Biochemist: The target is a HotDog ACOT-type domain-containing protein from Helicobacter: MPHIQASQLNNFDCTLDTADPTKLMMSYLVVPTMANFSNVMHGGELLNLLDKVAYVCSARYCGKGTVTLSVDGVTFKYPIPVGNLVTFLASINYVGNTSCEVGIKVLSEDFKTHVVTHTNSCYFTMVAVENGKPTPMPKYEPKTDIEIRRYEGALKRKEMRMHGYLKSGKAKL

The starting minibinder is: MSDEEIFRKSAKENISYLRKNIDSSDKIKYDTSKEKLIENEYLYILKVIITDSKGKSRTKYFIRYFREPN

Predicted structure:
């Protein structure tokens, strides 16, 4: 079970900072209307929140609306109980011409025990759109060691998607 | 009910939940704000700072976005 102490998470650099347009923290209190019959967050609700976080992160970065092209890495391995605080730590990992990757780390925290569980990490490819057409995004240059690792990981994921797509011999979407 | 009114109600509920469920010696400070995301789209932000009895603080952002993308 991937238990992480809250003190170890205080150094995570994904906070809301109006001076840094590449990072975003969004939190939700898990309420019963978000839950299935087992009193844990429904997978469909989690996906809906993830899509919103990816949209907000990418739109805030580029100043324009974005659309989701693809999603990698979503799993429902660890339950998120009602009463916990779910936190989405999002970052711009990589920017191409009209698209970017938003990485999202999902944390579930019990406020009384301070136990934090890393439940999932996933990666959204978002396309900036203007007047119904893809439009260029601002250039992104990673600066810190963490940003460089995220950038390199995103590049590998992008290359794997393109490599697999080309091997299939199918028409592009 | 306006997005701002919905947010204010949600913010009060979040703060009430925190006060009932965290350690009674922990202190809560909070503030609300509204931030433009893009033209005609806004984020409503509840910033919460929780300080334990040892003086160590942690910050949470409860951010609401009320429009559907596209």
């Amino acid at each position: 079970m991937p238990h992480i102490q809250a003190s170890q998470l205080n150094n995570f650099d994904c906070t809301l900072d109006t001076a840094d347009p590449t990072k975003l923290m969004m939190s939700y209190l898990v309420v019963p209307t978000m839950a299935n019959f087992s009193n844990v967050m429904h997978g469909g609700e989690l996906l809906n929140l993830l899509d919103k976080v990816a949209y907000v992160c990418s739109a805030r970065y580029c100043g324009k609306g974005t659309v989701t092209l693809s999603v990698d890495g979503v799993t429902f391995k660890y339950p998120i109980p009602v009463g916990n605080l779910v936190t989405f730590l999002a970052s711009i990992n990589y920017v191409g011409n009209t698209s970017c990757e938003v990485g999202i780390k999902v944390l579930s925290e019990d406020f009384k025990t301070h136990v934090v569980t890393h439940t999932n990490s996933c990666y959204f490819t978002m396309v900036a759109v203007e007047n119904g057409k893809p439009t260029p995004m601002p250039k992104y240059e990673p600066k810190t060691d963490i940003e460089i690792r995220r950038y390199e990981g995103a590049l590998k994921r992008k290359e794997m998607r393109m490599h697999g797509y080309l091997k299939s011999g199918k028409a592009k979407l | 009910m306006s997005d701002e009114e919905i947010f204010r109600k949600s913010a009060k509920e979040n703060i009430s939940y925190l006060r009932k469920n965290i350690d009674s010696s922990d202190k809560i400070k909070y503030d609300t704000s509204k931030e433009k995301l893009i033209e005609n789209e806004y984020l409503y932000i509840l910033k919460v700072i929780i300080t334990d009895s040892k003086g160590k603080s942690r910050t949470k952002y409860f951010i609401r976005y009320f429009r559907e993308p596209n």

Structural biologist: Every structure and every effect on binding here is a computational prediction, not a measurement.

Biochemist: Round one mutates the binder with L37V and I45A. Leu37 rests on the target's Val56, Ala59 and Arg60, and Ile45 on its Leu16. Is the variant worth pursuing?

Structural biologist: No, predicted binding is far worse, with no reliable pose. Shortening both strand residues probably leaves gaps in the hydrophobic packing.

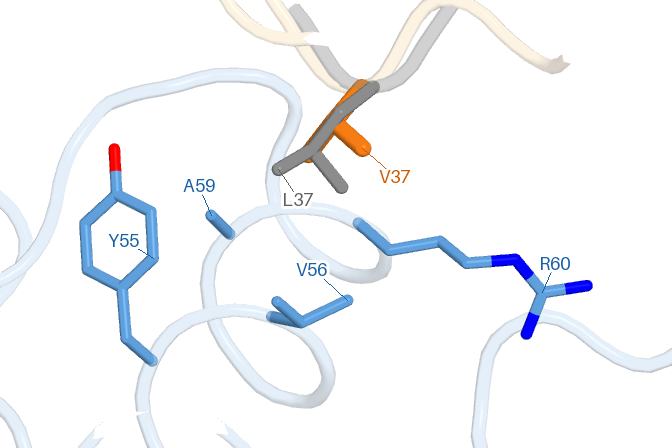
L37V, old side chain gray and new orange, with target Tyr55, Val56, Ala59 and Arg60 in blue. Each close-up shows one of several predicted models, with close polar atoms joined by dashes; the description keeps to bonds found in a majority of the models.

Biochemist: Next come L18R, E35K and E68R. Helix residue Leu18 contacts target Phe111, Glu35 grazes target Leu16, and Glu68 has no lasting partner. What affinity change is expected?

Structural biologist: A large decrease, and no dependable placement. Arginine may suit that hydrophobic contact poorly, but the two charge reversals could also matter.

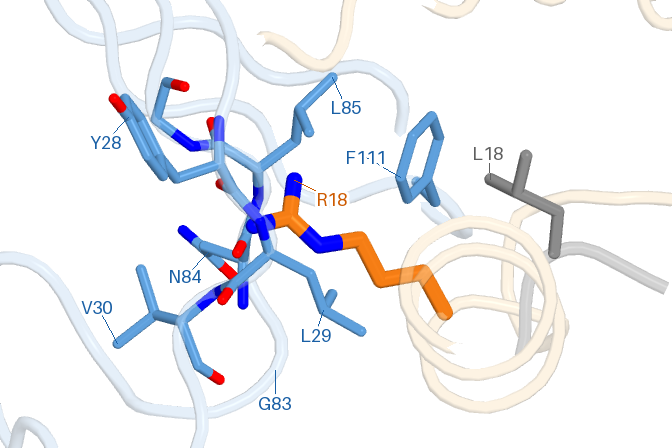
L18R overlaid on the earlier pose, near target Leu29, Leu85 and Phe111.

Biochemist: Are Y17V and K60S harmful or helpful? Tyr17 lies against the target's Leu29, Gly83 and Phe111, hydrogen-bonding to Gly83's backbone. Lys60 touches target Leu85 and pairs with Glu109.

Structural biologist: Very harmful, the prediction suggests, and the pose becomes uncertain. Valine lacks tyrosine's ring and hydroxyl, while serine probably falls short of Leu85.

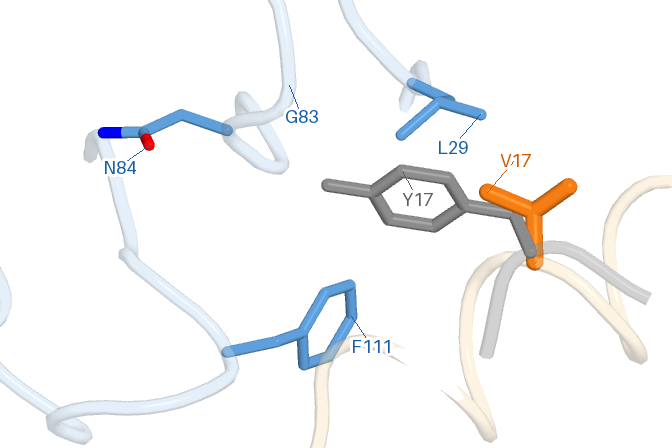
Y17V overlaid on the earlier pose, near target Leu29, Gly83 and Phe111.

Biochemist: Would D26N, R58A and T59W hurt the grip? Asp26 has no regular contact, Arg58 forms a salt bridge with target Glu109, and Thr59 brushes target Met25.

Structural biologist: Yes, modelled binding weakens sharply, without a convincing pose. The missing charge pair or tryptophan's bulk could be responsible.

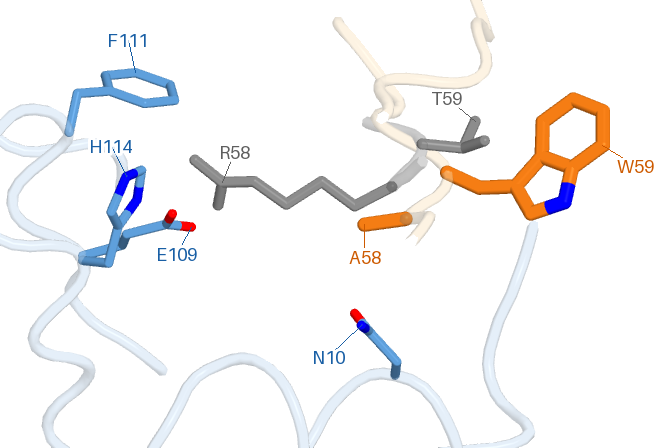
T59W and R58A overlaid on the earlier pose, near target Glu109, Phe111 and His114.

Biochemist: E4D and S16E change two helix residues that make no steady target contact. Worth pursuing?

Structural biologist: Yes, predicted binding improves, making this the best design so far. Neither new residue engages the target, and the binder's Leu37 loses target Val56, so the contacts don't explain the gain.

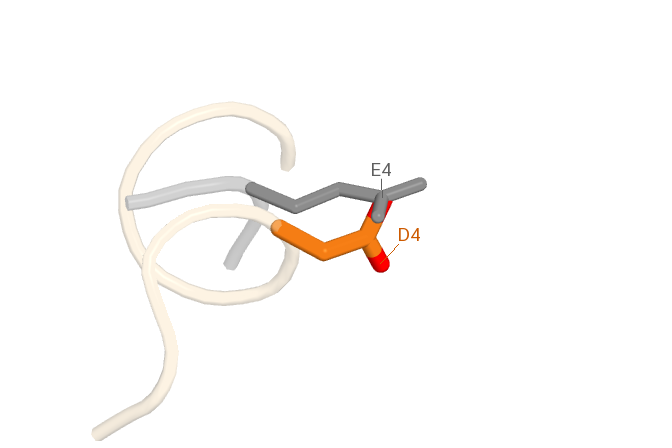
E4D, with no target residue close enough to draw.

Biochemist: On that background come N14G, L43M and I63T, at residues touching target Leu29, Val56 and Met26, respectively. What is the expected change?

Structural biologist: A steep decrease. Gly14 hardly reaches Leu29, and Met43 moves to target Leu16. Thr63 keeps Met26 and gains a backbone hydrogen bond to target Ser27, but the binder's Tyr61 loses its own. Tyr17's bond to target Gly83 and Glu35's salt bridge to target Arg60 also go. Those losses may outweigh the added contacts.

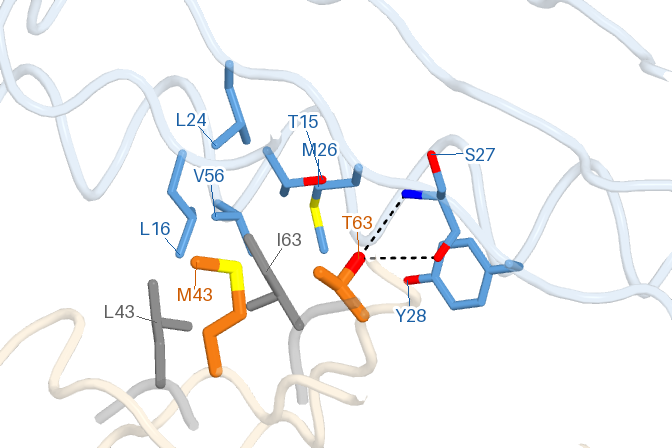
I63T and L43M near target Leu16, Met26, Ser27 and Val56.

Biochemist: How about E16S, K60F and Y65E? Glu16 is free of the target, Lys60 meets its Leu85 and Glu109, and Tyr65 leans on its Tyr55. Harmful or helpful?

Structural biologist: Helpful, by prediction, and all three carry forward. Phe60 gives up the salt bridge but covers target Ser27 and Leu85, while Ser16 and Glu65 make no steady contact. Packing may matter more than charge at position 60, though no variant isolates it.

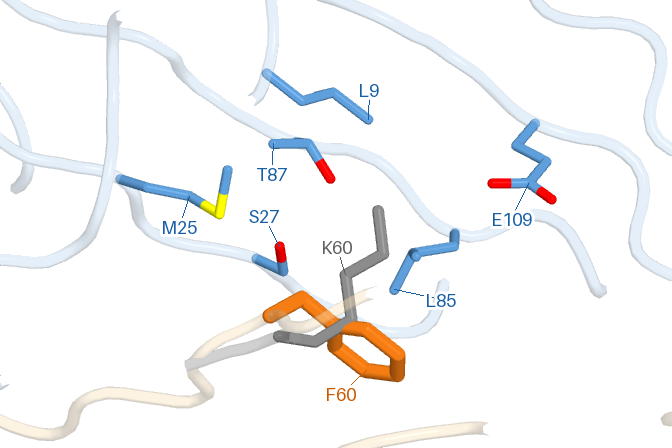
K60F near target Ser27, Leu85 and Glu109.

Biochemist: Would I45V, F62Y and I63L loosen the hold? Ile45 touches target Leu16, Phe62 spans target Ser27, Tyr28, Leu29 and Leu85, and Ile63 meets target Met26.

Structural biologist: Yes, greatly, in the model. Val45 only skims Leu16, and Tyr62 loses Tyr28, which Leu63 picks up. The binder's helix also sheds contacts with target Leu29 and Gly83. Even conservative swaps seem able to disturb this fit.

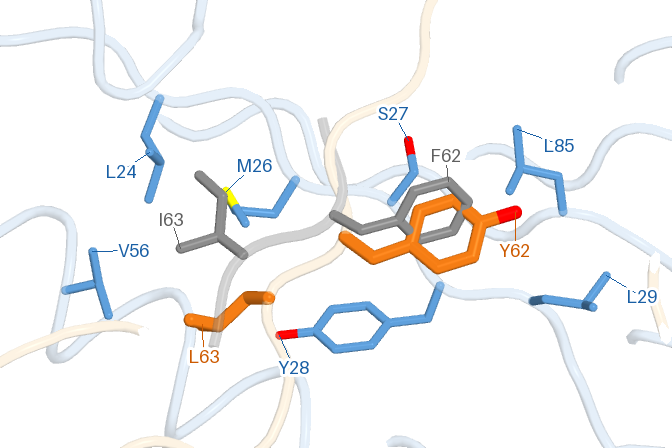
F62Y and I63L near target Met26, Ser27, Tyr28, Leu29 and Leu85.

Biochemist: Are S25D, I38V and E65L worth pursuing? Ser25 and Glu65 have no steady partners, and Ile38 sits against target Ala59, Gly63 and Lys64.

Structural biologist: Yes, computed binding is better, so this becomes the best design so far. Asp25 stays unengaged, and Val38 keeps Gly63 and Lys64. Leu65 reaches target Tyr55, and the binder's Leu37 adds Tyr55 and Val56. Fuller hydrophobic coverage of that target helix plausibly helps.

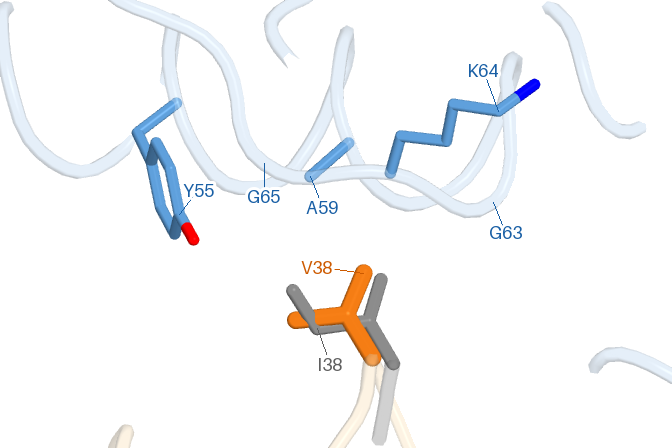
I38V near target Ala59, Gly63 and Lys64.

Biochemist: Now L18R, D23N and F62Y. Leu18 touches target Phe111, Asp23 hydrogen-bonds to target His114, and Phe62 covers the patch around target Leu29. What should affinity do?

Structural biologist: The prediction is a large fall, with no trustworthy pose. L18R and F62Y each appeared in an earlier setback, so both are suspects, but neither is tested alone.

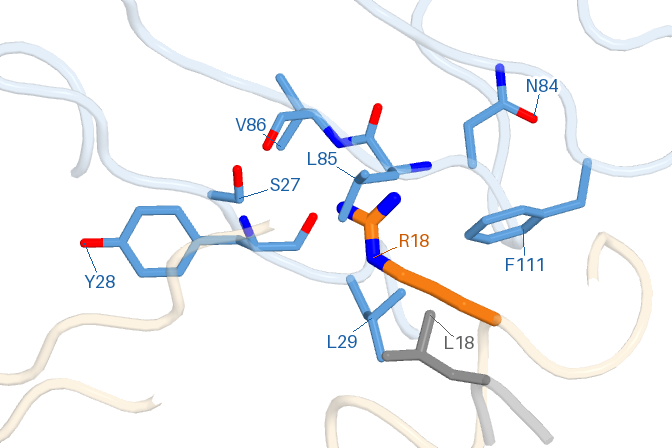
L18R overlaid on the earlier pose, near target Leu29, Leu85 and Phe111.

Biochemist: V38I and L65Q alter the residues on target Gly63 and Lys64, and on target Tyr55. Harmful or helpful?

Structural biologist: Severely harmful, as modelled, and the binder can't be placed reliably. Earlier designs tolerate Ile38, which points toward Gln65. Yet polar Glu65 was tolerated too, so the cause is unclear.

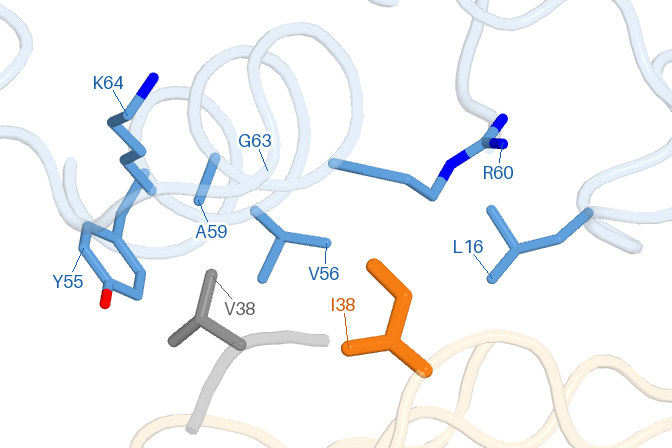
V38I overlaid on the earlier pose, near target Ala59, Gly63 and Lys64.

Biochemist: Would D23L, T59K and L65Y hurt? Asp23 bonds to target His114, Thr59 grazes target Met25, and Leu65 contacts target Tyr55.

Structural biologist: Yes, predicted binding is much weaker. Leu23 loses its partner. Lys59 touches target Cys14 and pairs with target Asp17, while Tyr65 keeps Tyr55 and adds packing and a backbone hydrogen bond at target Lys52. But the binder shifts and its Phe62 leaves target Leu29, so the new contacts may come at the overall fit's expense.

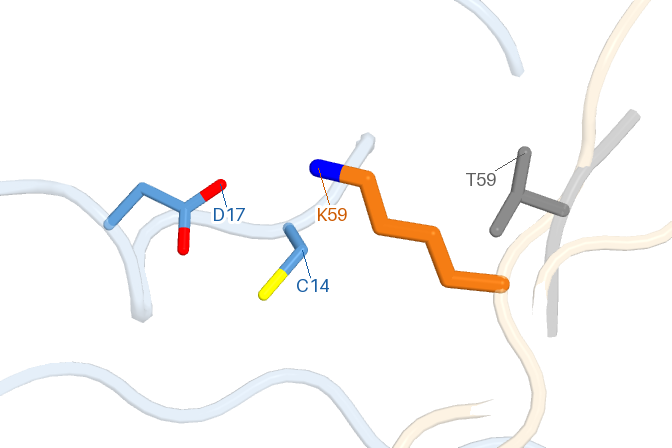
T59K, with the old binder overlaid on the new pose, near target Cys14 and Asp17.

Biochemist: Take N14R, D23M and Y61R. Asn14 touches target Leu29, and Asp23 target His114. Tyr61 lies on target Cys14 and Met25, with a backbone bond to Ser27. Worth pursuing?

Structural biologist: No, computed binding is far poorer. Arg14 only brushes the target, and Met23 has no partner. Arg61 keeps the backbone bond but trades its packing for target Thr18. The binder's Tyr17 and Phe60 lose contacts too, suggesting long, charged side chains fit poorly here.

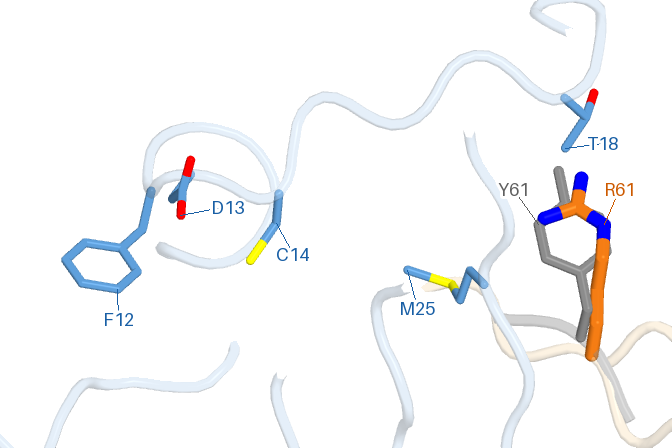
Y61R near target Cys14, Thr18 and Met25.

Biochemist: What is expected from N21Q, F60I and Y61F? Asn21 touches target Phe111, Phe60 target Ser27 and Leu85, and Tyr61 target Cys14, Met25 and the Ser27 backbone.

Structural biologist: No predicted change to speak of, so they aren't adopted. Gln21 keeps Phe111, Ile60 keeps Leu85, and Phe61 keeps Met25 and the backbone bond. Preserving that packing seems enough, even as the binder's Ile22 leaves target Phe111 and Asp23 releases target His114.

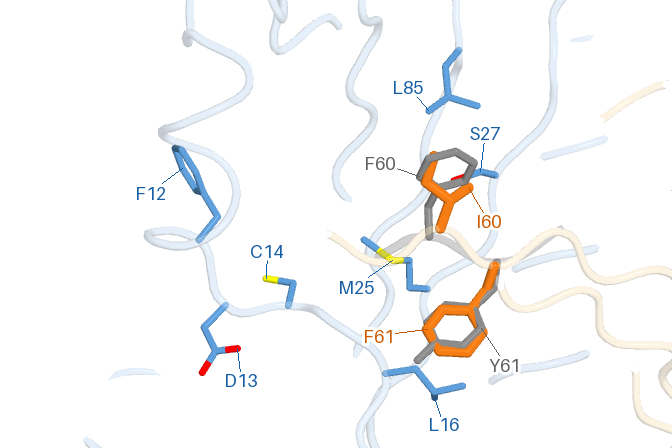
Y61F and F60I near target Cys14, Met25, Ser27 and Leu85.

Biochemist: Are I22V, F62V and I63L harmful or helpful? Ile22 contacts target Phe111, Phe62 target Ser27 through Leu29 plus Leu85, and Ile63 target Met26.

Structural biologist: Markedly harmful, the model suggests. Val22 keeps Phe111 and adds a backbone bond to target Lys112, and Leu63 adds target Leu16. However, Val62 only grazes Ser27, and the binder's Tyr17 slides off target Leu29 and Phe111. Valine probably can't fill the ring's place.

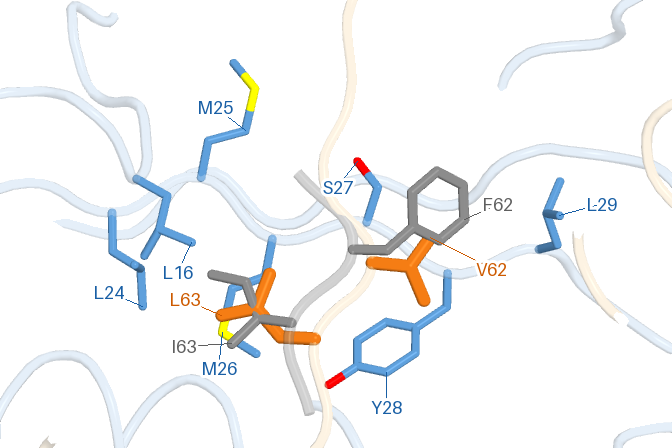
I63L and F62V near target Leu16, Met26, Ser27 and Leu29.

Biochemist: Would E35V, K36V and F62Q weaken the grip? Glu35 skims target Thr15, Leu16 and Arg60, Lys36 has no steady contact, and Phe62 holds its usual patch.

Structural biologist: Yes, substantially, by prediction. Neither valine engages, Gln62 retains only target Tyr28, and the pose moves, taking the binder's Asn14 off target Leu29 and Tyr17 off target Gly83. Every Phe62 replacement accompanies a large drop, so its shape and hydrophobicity probably matter, though other mutations always come along.

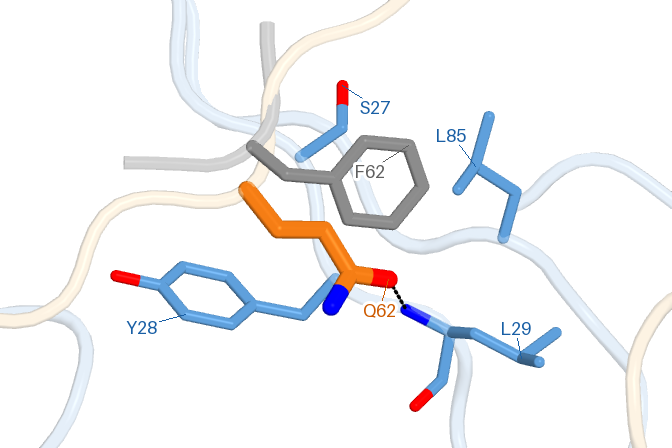
F62Q near target Ser27, Tyr28, Leu29 and Leu85.

Biochemist: Which design comes out best overall?

Structural biologist: Round nine's, which differs from the start by E4D, S25D, I38V, K60F and Y65L. It is predicted to bind far better, with a confidently modelled interface: MSDDEIFRKSAKENISYLRKNIDSDDKIKYDTSKEKLVENEYLYILKVIITDSKGKSRTFYFIRLFREPN

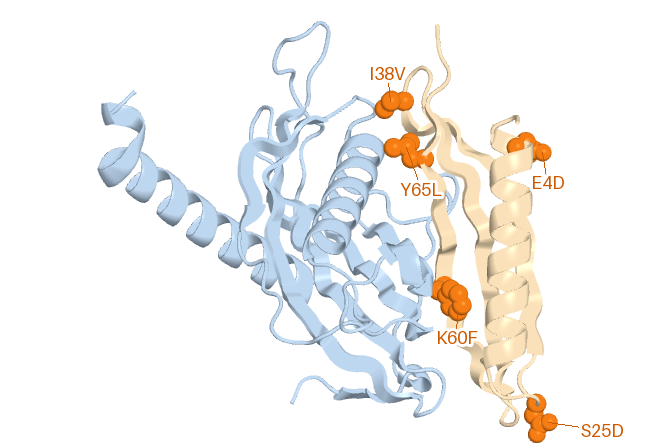
The final complex, target pale blue and binder pale orange, with side chains changed from the start as orange spheres.

Biochemist: What does this target want from a binder?

Structural biologist: The predictions favor a largely hydrophobic face, built around a strand whose backbone pairs with target Ser27. On that binder strand, they favor a sizeable nonpolar residue at 60, an aromatic at 61, phenylalanine at 62 and isoleucine at 63, with Arg58 facing target Glu109.

On one flank, they favor the binder's Tyr17 and Leu18 around target Phe111, with Tyr17's hydrogen bond to target Gly83. On the other, they favor aliphatic side chains at binder positions 37, 38, 43 and 65, covering the target from Tyr55 to Lys64.

Since the mutations come in groups, these assignments are inferences. Still, the predictions argue against cutting back several packing residues at once, putting arginine at 14, 18 or 61, replacing Phe62, or gaining polar contacts at the cost of the overall fit.